# Mutating a nanobody against Ena/VASP-like protein

The target is a domain of Ena/VASP-like protein, a regulator of actin filament growth. The site is a patch of β-strands with neighboring loops and the N-terminal segment, offering a mix of hydrophobic, polar and charged side chains.

Target sequence: MASGSSICQARASVMVYDDTSKKWVPIKPGQQGFSRINIYHNTATNTFRVVGVKLQDQQVVINYSIVKGLKYNQATPTFHQWRDARQVYGLNFASKEEATTFSNAMLFALNIMNSQDGGK

Starting nanobody: QVQLVESGGGVVQPGRSLRLSCAASGFLFGVIVIGWYRQAPGKQRELVASILVSDGSKVYADSVKGRFTISRDNSKNTMYLQMNSLKPEDTAVYYCATLIIKGDEIYKYWGQGTQVTVSS

Co-folded model of the target and the binder:
């Protein structure tokens, strides 16, 4: 079965920041635990997506279009975050190695998007 | 539009084996998870086994671990479920399914189902 091209894989728990409780909480209520996080590259449109699938049941917990100008913050060696107008997203990686793998791929995607589609 | 066709169901005695096949056709762009589900009378449909397309990792329901094996043949757009040591509680309609992400939308496509009946 054909699909888009994944440029990295890493294990992380997917979190969002709850402004009311002032806590990081799982992006899906009651869905604690690690997910396999991929960045998919659609080479036909030269766009990138973050897709997270829970290891336990392979349900999708995040499907995020990477946008030009996204600010990716490596808050700690194993916890990275970014925000949009609606939410602050966090990835709590299983290891530093996986966090580095993911951040390198994210920065690669952002570099392409910022340089290739910048004037359009 | 994705079309999934299951085959291989039937009536068998406890302890026997069956092999289910799922042939996929149509526009398969963006498939990220493929898998088998089952639904026994009066119960909710449940995941039996699935494959994450990006890395080939597999998930099995606890009730089938060690007895069932999911596999795929990408050259034929076909996936399989080898069901060994069948038990009466395995009686159900078995469905193959794909999970497709297109933009911000998540689509799940189902086959028509194939009946598996395990009776003494």
């Amino acid at each position: 079965m054909a699909s888009g091209s994944s440029i990295c894989q890493a294990r992380a728990s997917v979190m969002v920041y709850d402004d009311t409780s002032k806590k990081w909480v799982p992006i899906k209520p009651g869905q604690q635990g690690f997910s396999r996080i991929n960045i998919y590259h659609n080479t036909a449109t030269n766009t990138f997506r973050v897709v997270g699938v829970k290891l336990q049941d392979q349900q999708v917990v995040i499907n995020y279009s990477i946008v030009k100008g996204l600010k990716y913050n490596q808050a700690t060696p194993t916890f990275h975050q970014w925000r949009d107008a609606r939410q602050v997203y966090g990835l709590n990686f299983a290891s530093k190695e996986e966090a580095t793998t993911f951040s390198n791929a994210m920065l690669f995607a952002l570099n392409i998007m910022n340089s290739q589609d910048g004037g359009k | 539009q994705v079309q999934l066709v299951e085959s291989g169901g039937g009536v068998v005695q406890p302890g026997r084996s069956l092999r289910l096949s799922c042939a996929a056709s149509g526009f398969l762009f963006g498939v990220i998870v493929i898998g088998w589900y089952r639904q026994a009378p009066g119960k909710q449909r449940e995941l039996v086994a699935s494959i994450l397309v990006s890395d080939g990792s597999k998930v099995y329901a606890d009730s089938v671990k060690g007895r069932f094996t999911i596999s795929r043949d990408n050259s034929k757009n076909t996936m399989y479920l080898q069901m060994n040591s069948l038990k009466p509680e395995d009686t159900a309609v078995y469905y193959c399914a794909t999970l497709i992400i297109k933009g911000d939308e998540i689509y799940k496509y189902w086959g028509q189902g194939t009946q598996v009946t395990v009776s003494s």

Numbering runs sequentially along each chain, without an antibody scheme, and residues belong to the nanobody unless assigned to the target. All structures and binding outcomes here are computed, and none has been measured.

The starting design uses all its binding loops. In CDR1, Ile32 rests against target Tyr40. In CDR2, Ser54 hydrogen-bonds to target Asn38, and Asp55 forms a salt bridge with target Arg36. In CDR3, Asp104 pairs with target Arg49. Each trial mutates the best design so far, called the template, and is compared with it.

## Trial 1: positions 54 and 99

What happens with threonine in place of Ser54 and phenylalanine in place of Leu99?

Computed binding goes down. In the template, Ser54 hydrogen-bonds to target Asn38, while Leu99 in CDR3 grazes target Val60. Both mutations add bulk, but the variant cannot be placed reliably on the target, so neither can be singled out. The template stays.

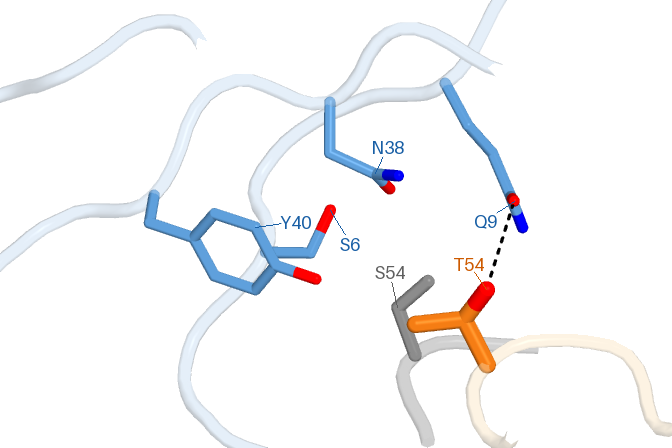
Threonine in place of Ser54 near target Gln9, Asn38 and Tyr40, with the old side chain gray, the new one orange and target residues blue. Dashes in these pictures mark polar contacts in a single prediction; the description keeps to bonds found in a majority of the models.

## Trial 2: positions 51 and 54

How does CDR2 fare with methionine in place of Ile51 and arginine in place of Ser54?

The pair is expected to hurt and is set aside. Ile51 only brushes target Gln58, whereas Ser54 bonds to target Asn38. A long, charged arginine may fit poorly where a small hydroxyl serves, though the model offers no dependable arrangement to check this against.

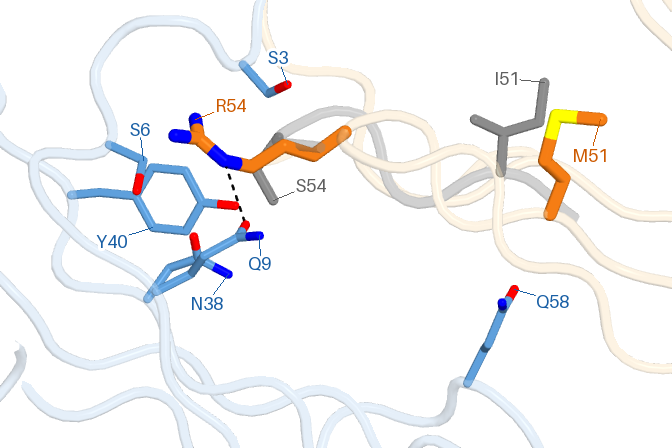
Methionine in place of Ile51 and arginine in place of Ser54, with target Asn38, Tyr40 and Gln58.

## Trial 3: positions 54 and 55

What about threonine in place of Ser54 together with tyrosine in place of Asp55?

Predicted affinity decreases, and the template is unchanged. Neutral tyrosine cannot reproduce the salt bridge from Asp55 to target Arg36, which is a plausible cost. However, the variant's position is uncertain, and the threonine could also disturb the bond to target Asn38.

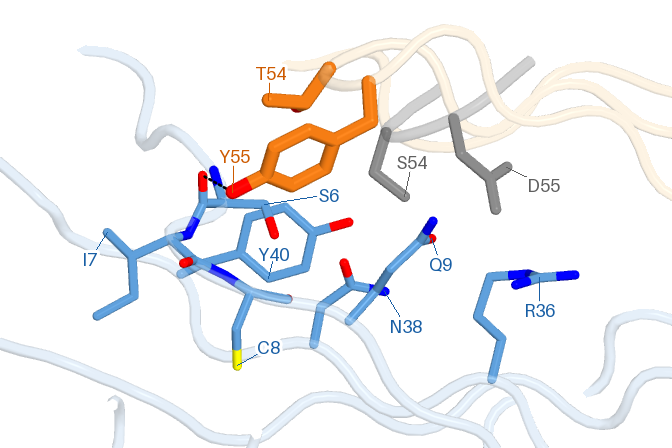
Threonine in place of Ser54 and tyrosine in place of Asp55, with target Gln9, Arg36 and Asn38.

## Trial 4: position 32

What does tryptophan in place of Ile32 do?

The mutation is computed to be unfavorable and is dropped. Ile32 in CDR1 lies against target Tyr40, and with tryptophan no convincing complex emerges. Aromatic rings can pack well together, but this large one may need more room than the site allows.

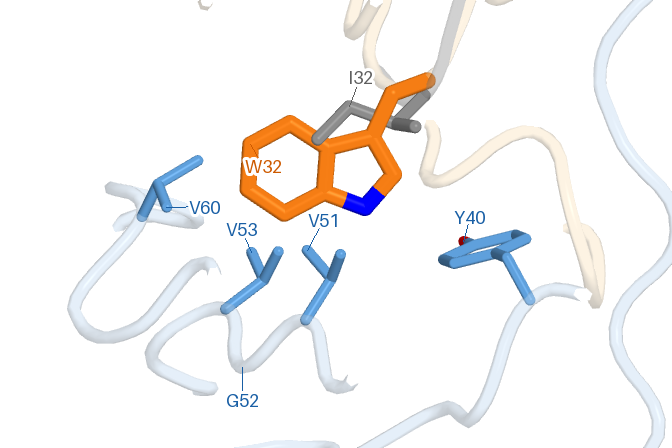
Tryptophan in place of Ile32, laid onto the template's pose, with target Tyr40, Val51 and Val53.

## Trial 5: positions 33 and 53

What follows from threonine in place of Val33 and leucine in place of Val53?

Computed binding goes up sharply. Thr33 in CDR1 sits against target Gln58 as valine does, but brings a hydroxyl to that polar neighbor. In CDR2, Val53 has no consistent partner, while the longer leucine just reaches target Met1.

Elsewhere, Leu28 gains contact with target Met1, Val59 meets target Asp57, and the Ser54 backbone hydrogen-bonds to target Gln9. The loops may be settling more snugly, though neither mutation can take sole credit. Both enter the template.

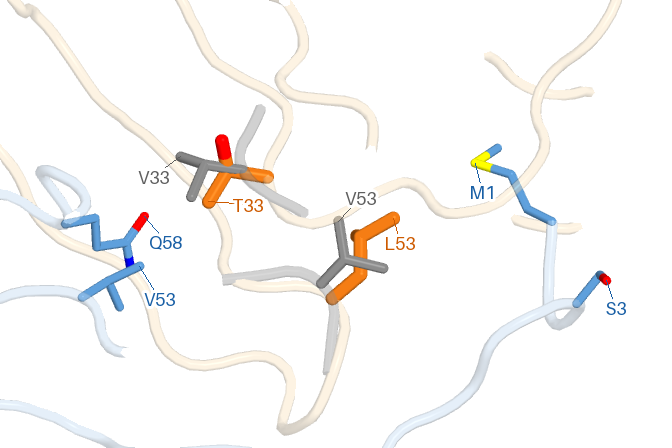
Threonine in place of Val33 and leucine in place of Val53, with target Met1, Ser3 and Gln58.

## Trial 6: positions 55 and 99

How does the design respond to glycine in place of Asp55 and isoleucine in place of Leu99?

It is far less likely to bind, by the model, and has no reliable placement. Glycine removes the charge facing target Arg36 and may loosen CDR2, while isoleucine reshapes a side chain that skims target Val60. The lost salt bridge is a reasonable suspect, but the effects cannot be separated. Neither mutation is kept.

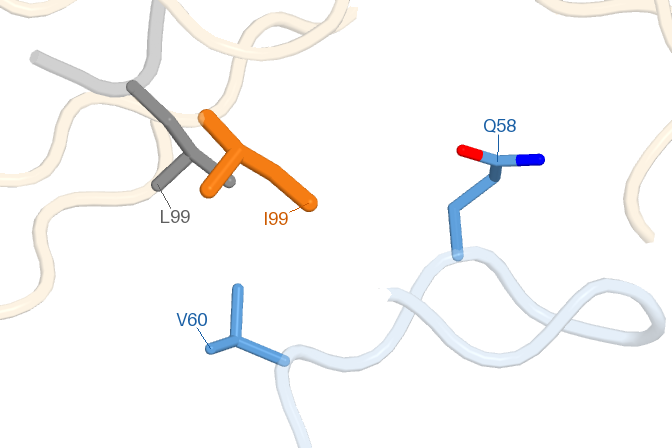
Isoleucine in place of Leu99, with target Gln58 and Val60.

## Trial 7: position 55

What is the effect of histidine in place of Asp55?

Predicted affinity decreases. Histidine lies against target Gln9 and Arg36, but no longer forms aspartate's salt bridge with that arginine. Because this mutation stands alone, it suggests that packing here does not make up for a missing negative charge. Asp55 stays.

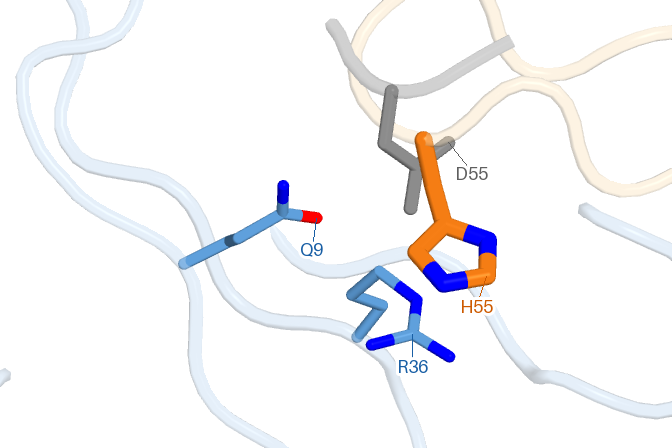
Histidine in place of Asp55, with target Gln9 and Arg36.

## Trial 8: positions 53 and 101

What happens with valine in place of Leu53 and leucine in place of Ile101?

The combination is expected to hurt, so the template stands. Position 53 trades a glancing contact with target Met1 for one with target Ser3. In CDR3, Leu101 keeps the template's contact with target Tyr40 and also meets target Arg49.

Asp104 gains packing against that arginine, but the Gly103 backbone loses its hydrogen bond to it, and Val59 parts from target Asp57. These losses may outweigh the gains, with either mutation responsible.

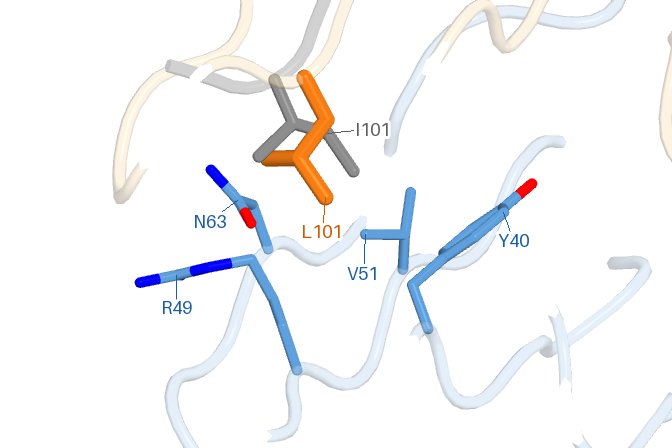
Leucine in place of Ile101, with target Tyr40, Arg49, Val51 and Asn63.

## Trial 9: positions 29 and 55

What comes of serine in place of Phe29 and threonine in place of Asp55?

Computed binding goes down steeply, and both are discarded. Phe29 in CDR1 lightly touches target Ser3, Gly4 and Asn42. The variant's contacts cannot be read with confidence, but threonine has no charge to offer target Arg36. Removing the aromatic ring may contribute too.

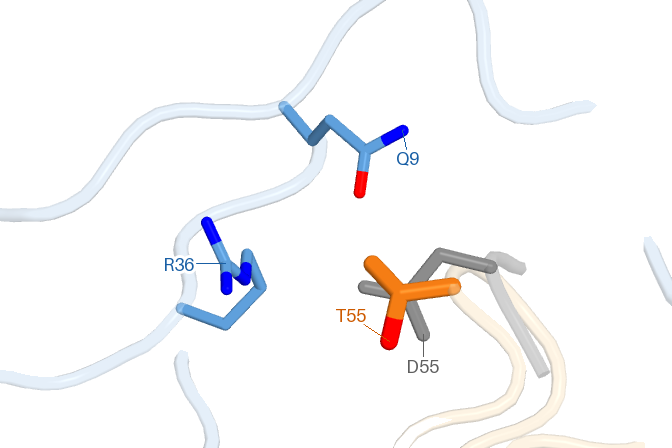
Threonine in place of Asp55, with target Gln9 and Arg36.

## Trial 10: positions 32 and 104

How do phenylalanine in place of Ile32 and glutamate in place of Asp104 fare?

They are computed to be strongly unfavorable. In this template, Ile32 brushes target Tyr40, Val51 and Val53, while Asp104 forms a salt bridge with target Arg49 and a hydrogen bond with target Ser65. The ring may crowd the strands, or the longer acid may overshoot its partners. No trustworthy complex is available to settle the matter, and the template stays.

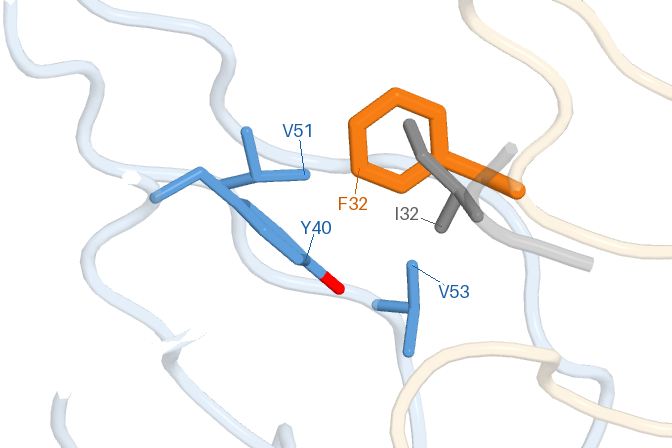
Phenylalanine in place of Ile32, with target Tyr40, Val51 and Val53.

## Trial 11: positions 54 and 55

What about asparagine in place of Ser54 and tryptophan in place of Asp55?

Predicted affinity decreases greatly, and neither is kept. The original residues link CDR2 to target Gln9, Asn38 and Arg36. Enlarging both while removing the charge probably disrupts this polar network, although the model cannot position the variant with any certainty.

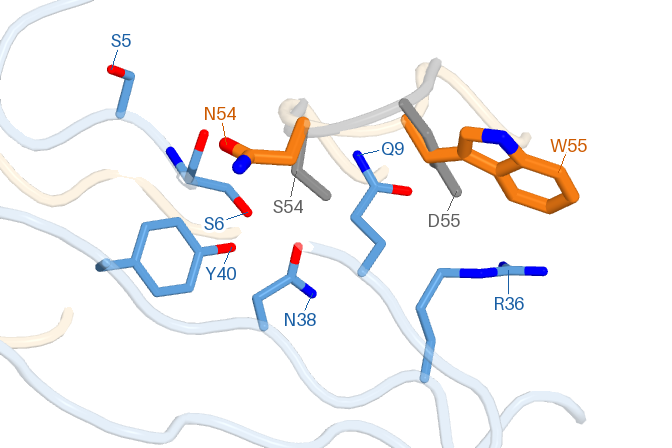
Asparagine in place of Ser54 and tryptophan in place of Asp55, laid onto the template's pose, with target Gln9, Arg36 and Asn38.

## Trial 12: position 57

What does lysine in place of Ser57 do?

It makes the design less likely to bind, by the model. This CDR2 position keeps its backbone hydrogen bond to target Gln58, so the contacts do not explain the result. Repulsion from nearby target Arg36 is one possibility. Ser57 remains.

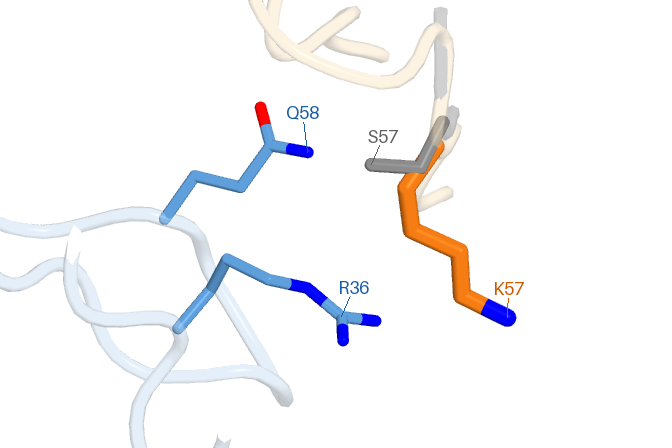
Lysine in place of Ser57, with target Arg36 and Gln58.

## Trial 13: position 54

What happens with threonine in place of Ser54 on its own?

Computed binding is about the same, so the template keeps serine. Threonine still hydrogen-bonds to target Gln9, but exchanges the bond to target Asn38 for packing against it and target Tyr40. Leu28, Gly30 and Val31 gain backbone hydrogen bonds with target Ala2, without a net benefit. This hints that the accompanying mutations caused the declines in trials 1 and 3, although those use an earlier template.

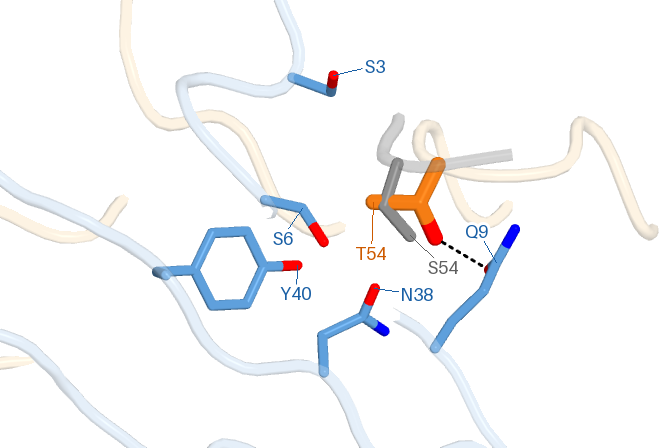
Threonine in place of Ser54, with target Gln9, Asn38 and Tyr40.

## Trial 14: position 52

How does the design respond to tyrosine in place of Leu52?

Predicted affinity increases greatly, and Tyr52 joins the template. This CDR2 residue retains leucine's contacts with target Arg36 and Val53, extends to target Leu55 and Gln58, and hydrogen-bonds to that glutamine. A broad ring tipped with a hydroxyl appears to suit this partly hydrophobic, partly polar surface.

Thr33 and Ser57 lose their contacts with target Gln58, and Ser54 loses its bond to target Gln9. The CDR1 backbone bonds to target Ala2 appear, as in the neutral trial 13, so tyrosine's own contacts are the likelier explanation.

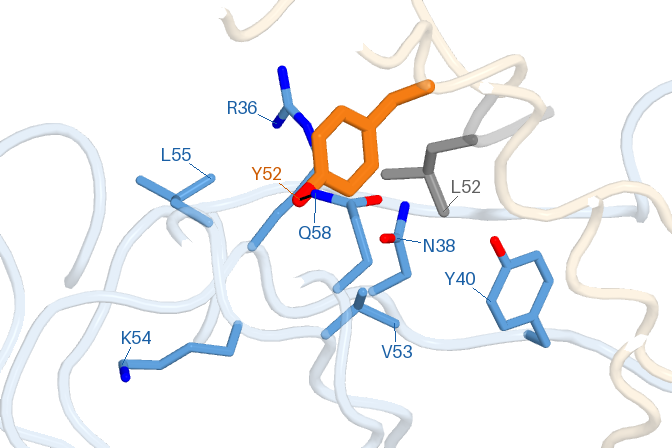
Tyrosine in place of Leu52, with target Arg36, Val53, Leu55 and Gln58.

## Trial 15: positions 28 and 31

What follows from valine in place of Leu28 and leucine in place of Val31?

The exchange is computed to be unfavorable and is not adopted. In the template, both CDR1 residues rest against target Met1 and bond to the backbone of target Ala2. Neither replacement holds a lasting contact. Gly30 also loses target Ala2, while Ile34 and Leu53 lose target Met1, suggesting that holding the N-terminus depends on side-chain shape as well as hydrophobicity.

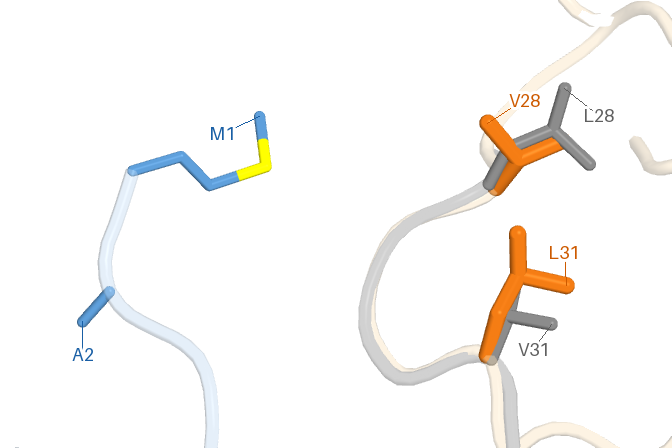
Valine in place of Leu28 and leucine in place of Val31, with target Met1 and Ala2.

## Trial 16: positions 29 and 99

What comes of methionine in place of Phe29 and threonine in place of Leu99?

The pair is expected to help, and both enter the template. Phe29 only skims target Ala2 and Ser3, whereas flexible methionine settles against that alanine. Leu99 lies against target Val53 and Val60, while the smaller threonine just grazes the latter.

Val31 gains packing with target Ala2 and a backbone hydrogen bond with target Gly4, and the Ser54 backbone bonds to target Ser3. A closer fit around the N-terminus may outweigh the reduced CDR3 packing, though neither mutation is tested alone.

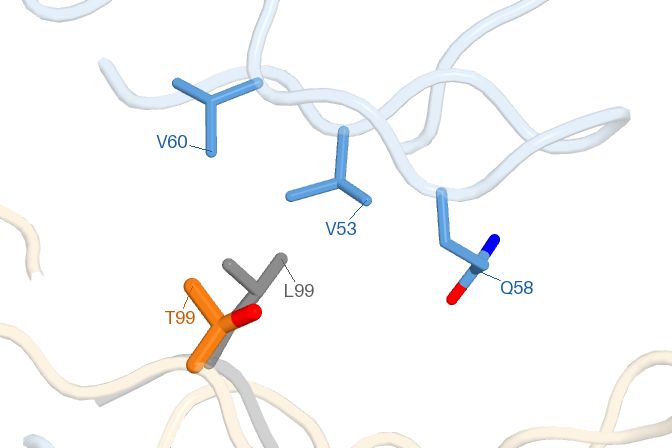
Threonine in place of Leu99, with target Val53, Gln58 and Val60.

## What this target wants from a binder

The best design comes from trial 16, with computed binding far above that of the start. It carries Met29, Thr33, Tyr52, Leu53 and Thr99, and its interface is predicted with confidence.

Final nanobody: QVQLVESGGGVVQPGRSLRLSCAASGFLMGVITIGWYRQAPGKQRELVASIYLSDGSKVYADSVKGRFTISRDNSKNTMYLQMNSLKPEDTAVYYCATTIIKGDEIYKYWGQGTQVTVSS

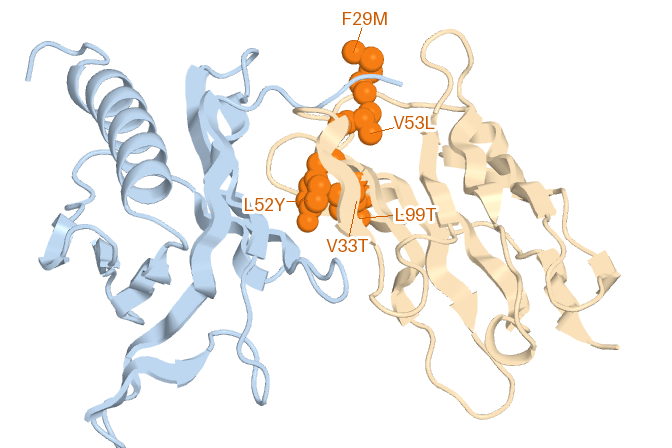
The final complex, with the target pale blue, the binder pale orange and side chains that differ from the start as orange spheres.

In CDR2, the predictions favor tyrosine at 52, spanning target Arg36, Val53 and Leu55 and bonding to target Gln58. They also favor aspartate at 55 opposite target Arg36, and a small hydroxyl side chain at 54 beside target Asn38. In CDR3, the favored design keeps Asp104 paired with target Arg49, Ile101 against target Tyr40, and Ile106 against target Val51 and Val60, although Ile106 is never varied.

Around the target's N-terminus, the predictions favor Leu28 and Val31, which flank target Met1 while the CDR1 backbone bonds to target Ala2 and Gly4. Thr33 with Leu53, and Met29 with Thr99, are supported only as pairs.

The predictions argue against removing the charge at 55, placing a large aromatic ring at 32 or lysine at 57, and exchanging the side chains at 28 and 31.